# Reading the interface between a minibinder and a bacterial SRPBCC protein

The surface our binder covers belongs to a bacterial SRPBCC family protein. It is a largely nonpolar stretch of helix, together with neighbouring loop and strand residues, and an 80-residue minibinder lays two helices against it. Every structure here, and every effect on binding, comes from computation rather than experiment.

Target sequence: MPSYEVFIDIQAPPDLIWPVLSDVVAWPDWLPTVTSVQPLQGRSLKLGSRYTVKQPKLRPATWVVTELVPLQRFTWQAQSPGLLMVAEHSVEVNSATSSRARLRFSFTGLLGVPFSWLYRSITKSYLAQEATSLQRKVEDKA

Starting binder: DDDEEEEEEEELLQQFIEAARRFAELAARYDRDYDKNYGGEDDEEDDEEYEALMNLAEELQELLERLEKALEKRREEREQ

Structure prediction before any mutation:
């Protein structure tokens, strides 16, 4: 299935990165690629939690958390007719003072290939900006 | 009844196929122009073509949603 992925090294352990990454409602405060995140059930990231996410140049989408491993990763998905978008976020330890964040975005379903092509530039740009913004947010606070 | 539902489903499928054909044709033209840009983005000059592609993509999803609903309605009627 078509997917896009970015890695970035962040000079911080996961316990400094994860609180920034996992507080999705606060993303608009430091991510230029996210205009708003409206929780539908509650602020805290939980399995099955839903969020309406608005981003520049994109239609709003409702994302549902489908995997959550604290301090390590979470995945959320957005379903629309013929299309399932999957966004994976993970943090792995490099050393005592360094971690690697991985952001992956996948298009699946009948329309996955055409939509992955249509949104390829925006997806690559937003992933890069999200990775860089996360790094800056964490490292500036360190 | 069943015959009318099958005709509606066939019409929706034909509309979906035609919209998909139009999307592929426009995408091929857009891709040639975009890829030959000098290493940069020409989004401002191609905003209208990109918007047309996004509108076609939305149409594909709308047609697919209508088809899925029609198929589900027929399944529910059979199970009754």
């Amino acid at each position: 299935m078509p997917s896009y992925e970015v890695f970035i090294d962040i000079q911080a352990p996961p316990d400094l990165i994860w609180p920034v990454l996992s507080d999705v409602v606060a993303w608009p405060d430091w991510l230029p690629t996210v205009t708003s995140v409206q929780p539908l059930q509650g602020r805290s990231l939980k399995l099955g939690s839903r969020y309406t996410v608005k981003q520049p140049k994109l239609r709003p989408a409702t994302w549902v958390v489908t995997e959550l491993v604290p301090l390590q990763r979470f995945t959320w998905q957005a379903q629309s007719p013929g299309l399932l978008m999957v966004a994976e976020h993970s943090v792995e330890v490099n050393s005592a003072t360094s971690s690697r964040a991985r952001l992956r975005f996948s298009f699946t379903g009948l329309l996955g290939v055409p939509f992955s092509w249509l949104y390829r530039s925006i997806t690559k740009s937003y992933l890069a900006q999200e990775a860089t913004s996360l790094q800056r947010k964490v490292e500036d606070k360190a | 009844d069943d015959d009318e539902e099958e005709e509606e489903e066939e019409e929706l499928l034909q509309q979906f196929i035609e919209a998909a054909r139009r999307f592929a044709e426009l995408a091929a033209r857009y891709d040639r122009d975009y890829d030959k840009n000098y290493g940069g983005e020409d989004d401002e000059e191609d905003d209208e073509e990109y918007e047309a592609l996004m509108n076609l993509a939305e149409e594909l999803q709308e047609l697919l949603e209508r088809l899925e609903k029609a198929l589900e309605k027929r399944r529910e009627e059979r199970e009754q």

The binder's first helix gathers around the target's Trp117. Its second runs from the target's Leu118 and Tyr119, past Phe115, to Ser80, Pro81 and Leu110. Each design mutates the binder and is compared with the baseline, meaning the best design so far.

## Design 1: Q61L

Q: Does Q61L weaken the predicted interaction with the target?

A: Yes, severely, and no reliable bound structure emerges. In the baseline, the binder's Gln61 hydrogen-bonds to the target's Ser80 and the backbone of Pro81, while resting against Pro81 and Phe115. Leucine can offer nonpolar contact, but its side chain cannot hydrogen-bond, which probably explains the loss.

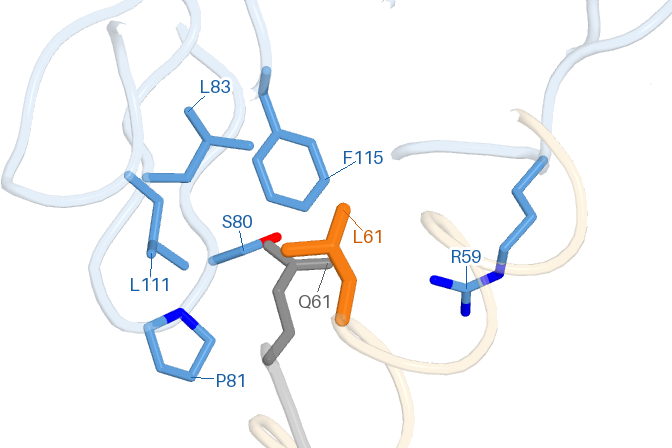
Q61L near the target's Ser80, Pro81 and Phe115, with the old side chain gray, the new one orange and target residues blue. Dashes in these pictures mark polar contacts in a single prediction; the text counts only contacts that most of the models share.

## Design 2: A27S, L53Q, E58Q, E68Y

Q: Would you expect A27S, L53Q, E58Q and E68Y to loosen the binder's hold?

A: Yes, the modelled hold is far looser, and the binder's position becomes uncertain. Ala27 touches the target's Trp117, and Leu53 touches Trp117 and Leu118; both turn polar. Glu58 gives up the charge that pairs with the target's Arg59, while Glu68 has no lasting contact to lose. We cannot divide the blame among them.

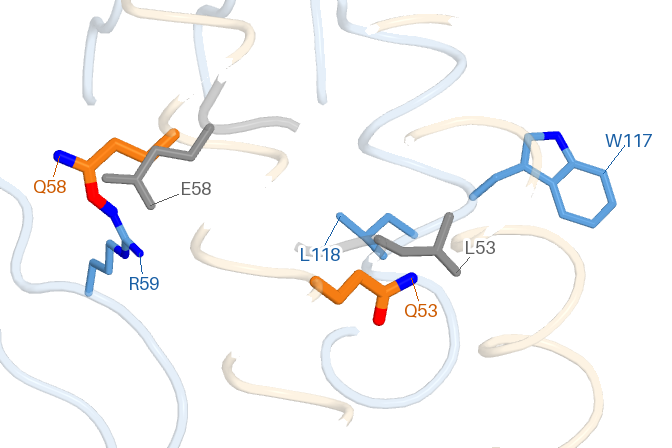
L53Q and E58Q beside the target's Arg59, Trp117 and Leu118.

## Design 3: F23H, Y50F, E58K, Q61E

Q: In brief, what is the expected effect of F23H, Y50F, E58K and Q61E?

A: Binding is expected to diminish greatly, with no trustworthy complex to inspect. Histidine replaces a more hydrophobic ring against the target's Pro114 and Trp117, and Y50F removes the hydroxyl that bonds to the target's Leu118 backbone. Lys58 would face the like-charged Arg59 of the target, and Glu61 cannot ordinarily donate a hydrogen bond as glutamine does. Any of these might contribute.

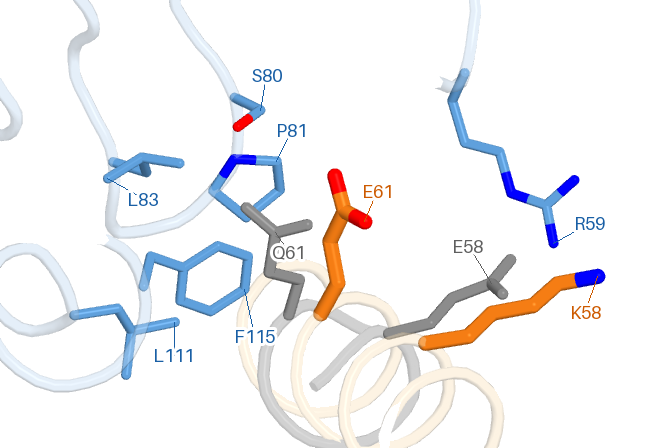
Q61E and E58K, overlaid on the baseline's pose, near the target's Arg59, Ser80 and Pro81.

## Design 4: F23Y, D31M, Y50L, A57M

Q: Do F23Y, D31M, Y50L and A57M make this a better binder?

A: No, the prediction is a much worse one, without a dependable pose. D31M removes the groups that hydrogen-bond to the target's Trp117 and form a salt bridge with Arg120. Y50L gives up the bond to the target's Leu118 backbone. Meanwhile, Tyr23 adds a hydroxyl near the target's Pro114, and Met57 adds length near Phe115. Their separate effects are unknown.

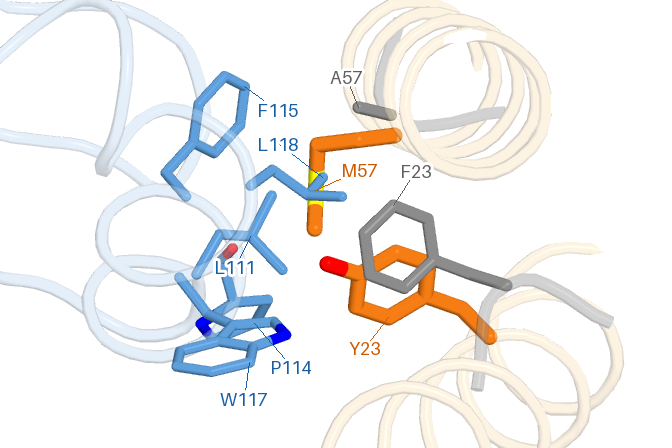
A57M and F23Y beside the target's Pro114, Phe115, Trp117 and Leu118.

## Design 5: L53F

Q: Is predicted binding gained or reduced with L53F?

A: Reduced, by a large margin, and the complex can no longer be modelled with confidence. The binder's Leu53 nestles against the target's Trp117 and Leu118. Phenylalanine is also hydrophobic, so the likely trouble is shape: a broad, rigid ring may not fit where leucine does.

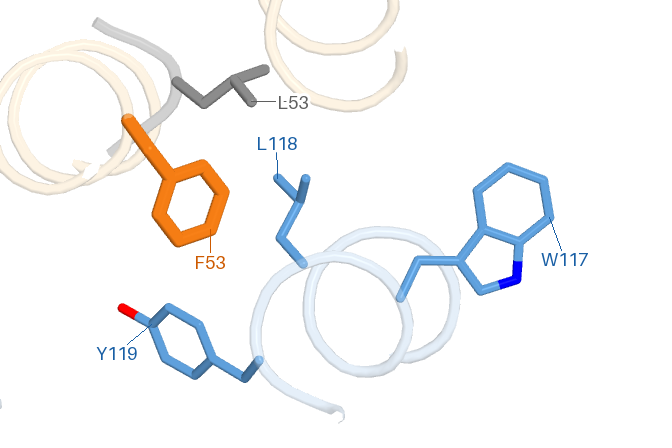
L53F beside the target's Trp117, Leu118 and Tyr119.

## Design 6: D31I

Q: Does D31I leave modelled binding better or worse than the baseline?

A: Far worse, with no convincing placement of the binder. Asp31 lies against the target's Trp117, hydrogen-bonds to it and pairs with Arg120. Isoleucine can make neither polar interaction, and its branching near the backbone suits a helix only moderately. The lost polar partners are a plausible cause in this baseline.

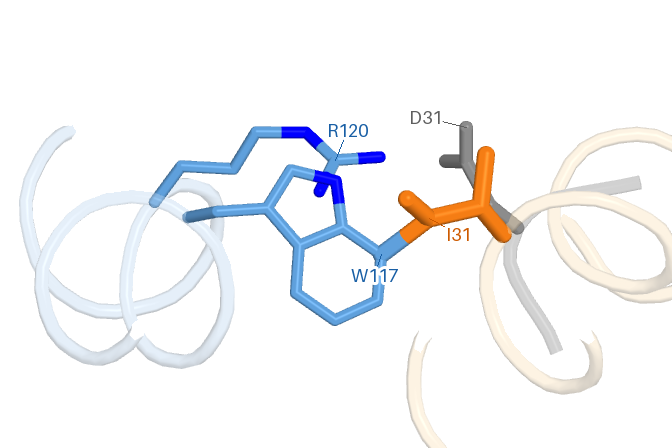
D31I beside the target's Trp117 and Arg120.

## Design 7: A57L

Q: Does A57L weaken the computed interaction?

A: No, the predicted interaction tightens. The binder's Ala57 reaches only the target's Phe115, whereas Leu57 also meets Pro114 and Leu118. Leucine appears to fill nonpolar space that a methyl group leaves empty. Methionine at this position came with other mutations in design 4, so that result says little about the room available.

A57L is carried forward. In this new baseline, the binder's Leu60 touches the target's Leu111, and Leu64 touches Pro81, Leu110 and Leu111.

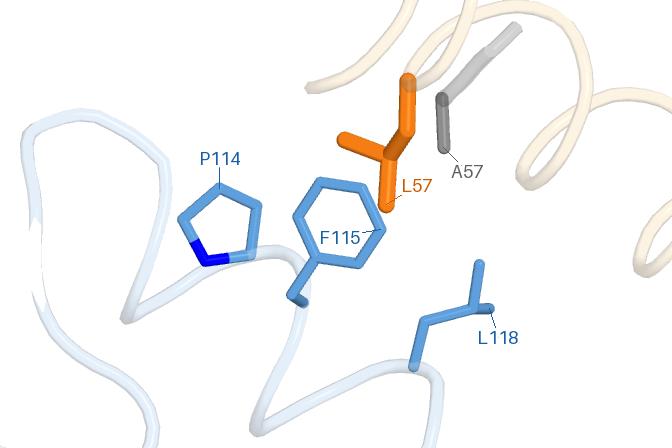
A57L among the target's Pro114, Phe115 and Leu118.

## Design 8: Q61L

Q: With Leu57 in place, would you expect Q61L to loosen the hold?

A: Yes, the predicted hold loosens drastically, and again no reliable pose appears. The binder's Gln61 still bonds to the target's Ser80 and Pro81 backbone in this baseline. Better packing one helical turn away does not seem to compensate for losing that amide.

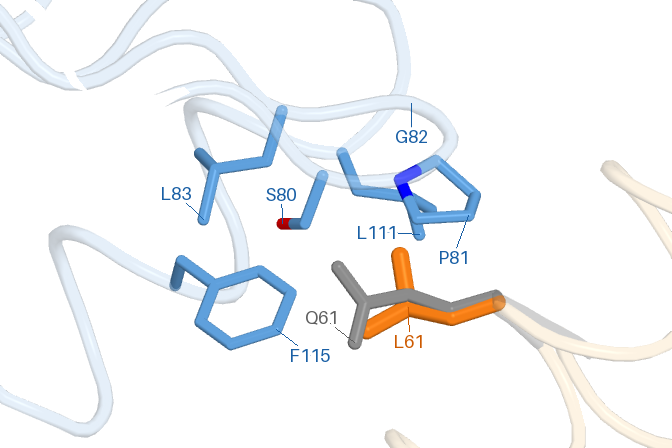
Q61L, overlaid on the baseline's pose, near the target's Ser80, Pro81 and Phe115.

## Design 9: A27E, L53A, E58D, L64S

Q: What effect on binding is expected from A27E, L53A, E58D and L64S?

A: A large decline is expected. Glu27 keeps contact with the target's Trp117, but the shortened side chains fall away from their partners. Ala53 only grazes the target's Trp117 and Leu118, Asp58 scarcely reaches Arg59, and Ser64 just brushes Pro81, Gly82 and Leu110.

Elsewhere, the binder's Asp31 stops leaning on Trp117. Its Phe16 picks up the target's Leu110, and its Glu44 gains a salt bridge to Arg120 and a hydrogen bond to Ser121. These gains apparently cannot offset the combined losses.

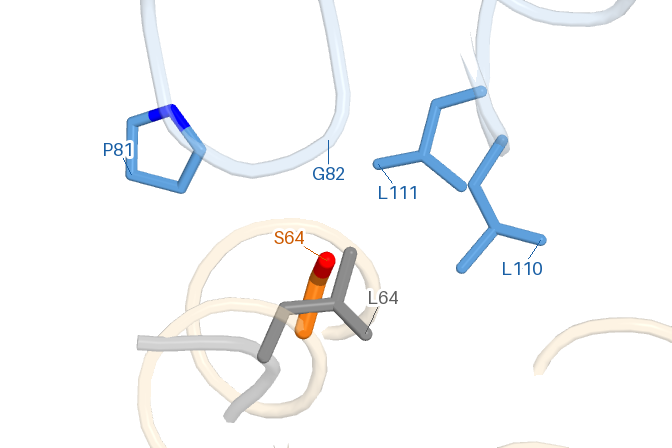
L64S beside the target's Pro81, Gly82, Leu110 and Leu111.

## Design 10: L53V

Q: Does L53V make this a better binder?

A: No, it is predicted to be worse. Val53 still touches the target's Trp117 and Leu118. The binder's Tyr50 loses its bond to the Leu118 backbone but gains contact with Tyr119, and Glu58 settles against the target's Arg59. These shifts do not clearly explain the decline. Valine is shorter and less comfortable in a helix; taken with L53F, this suggests a close preference for leucine's shape.

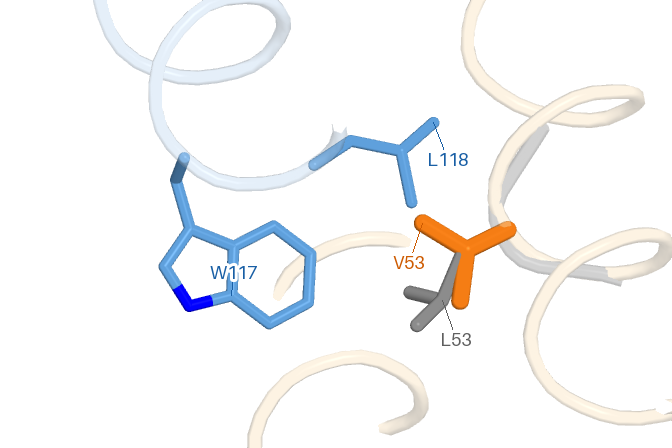
L53V beside the target's Trp117 and Leu118.

## Design 11: E44F, Y50N, L53W, Q61A

Q: Is binding gained or reduced with E44F, Y50N, L53W and Q61A?

A: Sharply reduced in the prediction, which yields no credible complex. The binder's Glu44 has no stable contact in the baseline, and Asn50 removes a ring from beside the target's Leu118. Trp53 puts a still larger ring where phenylalanine fared poorly, and Ala61 cannot bond to the target's Ser80 or Pro81. Both echo earlier single mutations, though neither is isolated here.

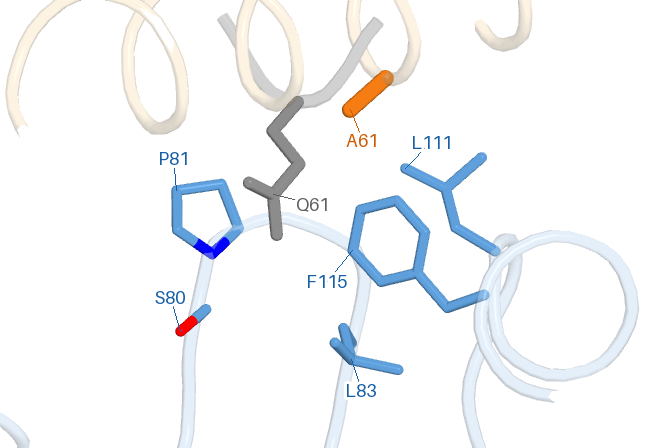
Q61A near the target's Ser80, Pro81 and Phe115.

## Design 12: E58V, L60K, L64I, E65V

Q: Do E58V, L60K, L64I and E65V leave predicted binding better or worse?

A: Much worse, and the binding pose is unresolved. Val58 cannot pair with the target's Arg59, and Lys60 brings a charge toward Leu111. Ile64 and Val65 reshape the side chains facing the target's Pro81. The valines and isoleucine all branch close to the backbone, so the helix itself may also suffer.

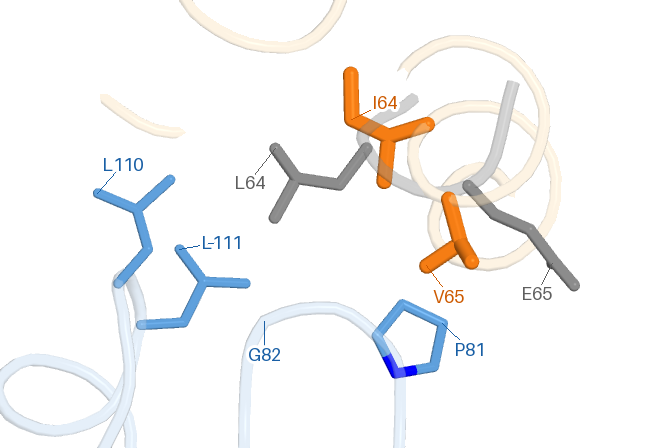
L64I and E65V, overlaid on the baseline's pose, beside the target's Pro81, Leu110 and Leu111.

## Design 13: Y30R

Q: Does Y30R weaken the modelled interaction?

A: No, it is essentially unaffected. Arg30 lies against the target's Trp117 much as Tyr30 does, and arginine's long chain and flat tip generally suit aromatic rings. The binder's Tyr50 loses its bond to the target's Leu118 backbone at no evident cost, suggesting that this bond is dispensable. The baseline keeps Tyr30.

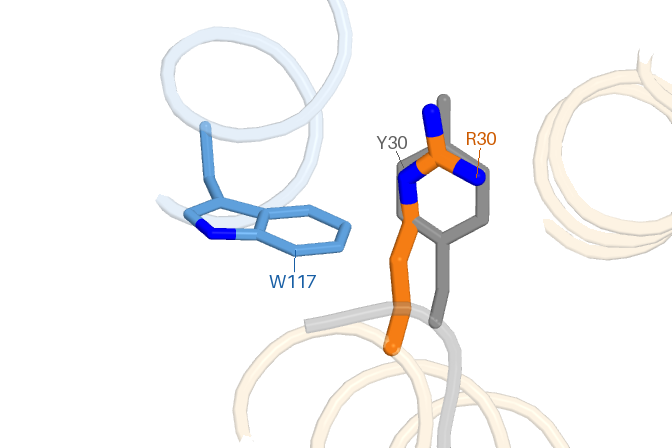
Y30R beside the target's Trp117.

## Design 14: E65T

Q: Would you expect E65T to loosen the hold?

A: No, the predicted hold is about the same. The binder's Glu65 rests on the target's Pro81, which the shorter threonine hardly reaches. That contact therefore seems to contribute little. The baseline keeps Glu65.

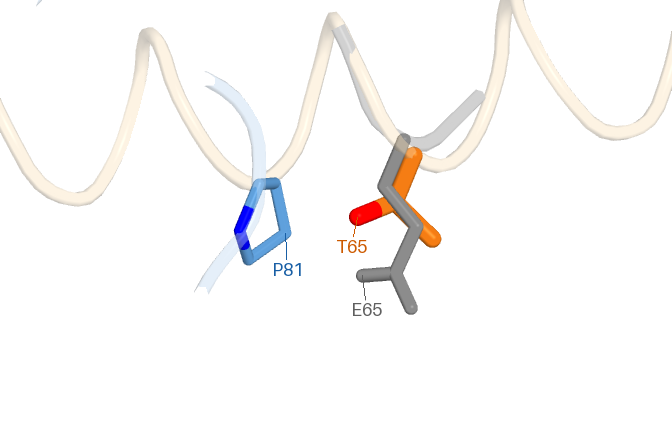
E65T beside the target's Pro81.

## Design 15: A27P, E58V, Q61M, L64F

Q: Briefly, what should we expect from A27P, E58V, Q61M and L64F?

A: Greatly diminished binding is expected, with no firm pose. Pro27 could distort the first helix beside the target's Trp117. Val58 forfeits the salt bridge to Arg59, Met61 lacks the amide that bonds to Ser80 and Pro81, and Phe64 could crowd the target's Leu110 and Leu111. No single cause can be picked out.

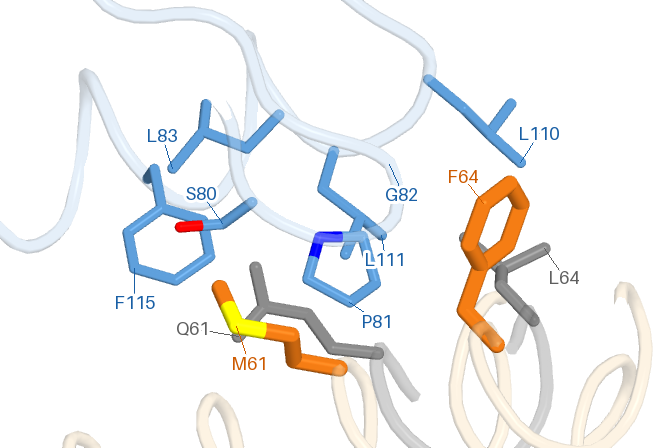
Q61M and L64F near the target's Ser80, Pro81, Leu110 and Leu111.

## Design 16: A27K, Y50F, M54N, L60M

Q: Do A27K, Y50F, M54N and L60M make this a better binder?

A: Yes, by prediction they do. Phe50 gives up the bond to the target's Leu118 backbone but keeps touching Leu118 and adds Tyr119 and Ile122. Asn54 retains methionine's contact with Leu118, and also touches and hydrogen-bonds to Tyr119. Lys27 stays on the target's Trp117 and Met60 on Leu111, while the binder's Asp31 loses its packing against Trp117.

Closer engagement around Tyr119 is a plausible reason, but the credit belongs to the set. Y50F also appeared in design 3, a reminder that a poor combination does not condemn every member. All four mutations are carried forward.

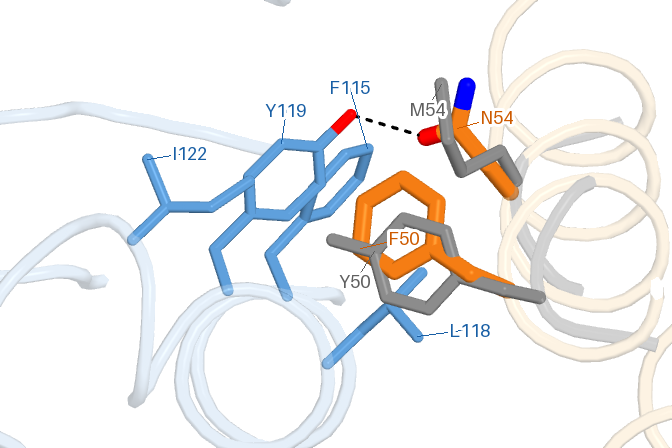
Y50F and M54N beside the target's Leu118, Tyr119 and Ile122.

## What this target wants

Design 16 is the best overall. It adds A27K, Y50F, M54N and L60M to A57L, has a confidently modelled interface, and is predicted to bind better than the start.

Final binder: DDDEEEEEEEELLQQFIEAARRFAELKARYDRDYDKNYGGEDDEEDDEEFEALNNLLEEMQELLERLEKALEKRREEREQ

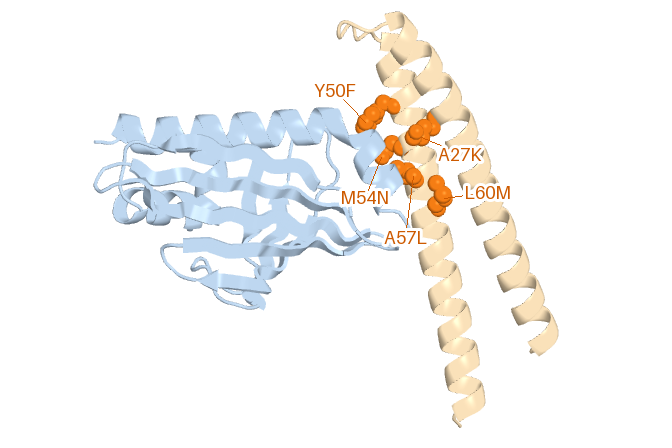
The final complex, with the target pale blue, the binder pale orange and side chains that differ from the start as orange spheres.

The predictions favor a well-fitted nonpolar core: binder Leu53 against the target's Trp117 and Leu118, and Leu57 against Pro114, Phe115 and Leu118. Around that core, the binder's Phe23 covers Pro114 and Trp117, while Phe16, Met60 and Leu64 cover Leu111, although none of these is tested alone. Phe50 and Asn54 are favored as part of a set, giving the target's Tyr119 both a ring and a hydrogen-bond partner.

The predictions also favor glutamine at binder position 61, bonding to the target's Ser80 and Pro81 backbone. Glu58 supplies a negative charge long enough to reach Arg59; every design that changes it fares badly, though always alongside other mutations. Position 30 accepts tyrosine or arginine, and position 65 glutamate or threonine.

The changes they disfavor are a nonpolar side chain at 61, a ring or a shorter side chain at 53, and isoleucine at 31. That last result comes from the starting binder, and Asp31 makes no steady contact in the final one. Added hydrophobicity looks useful here where it fills open space, and costly where it spoils a close fit or removes a needed polar partner.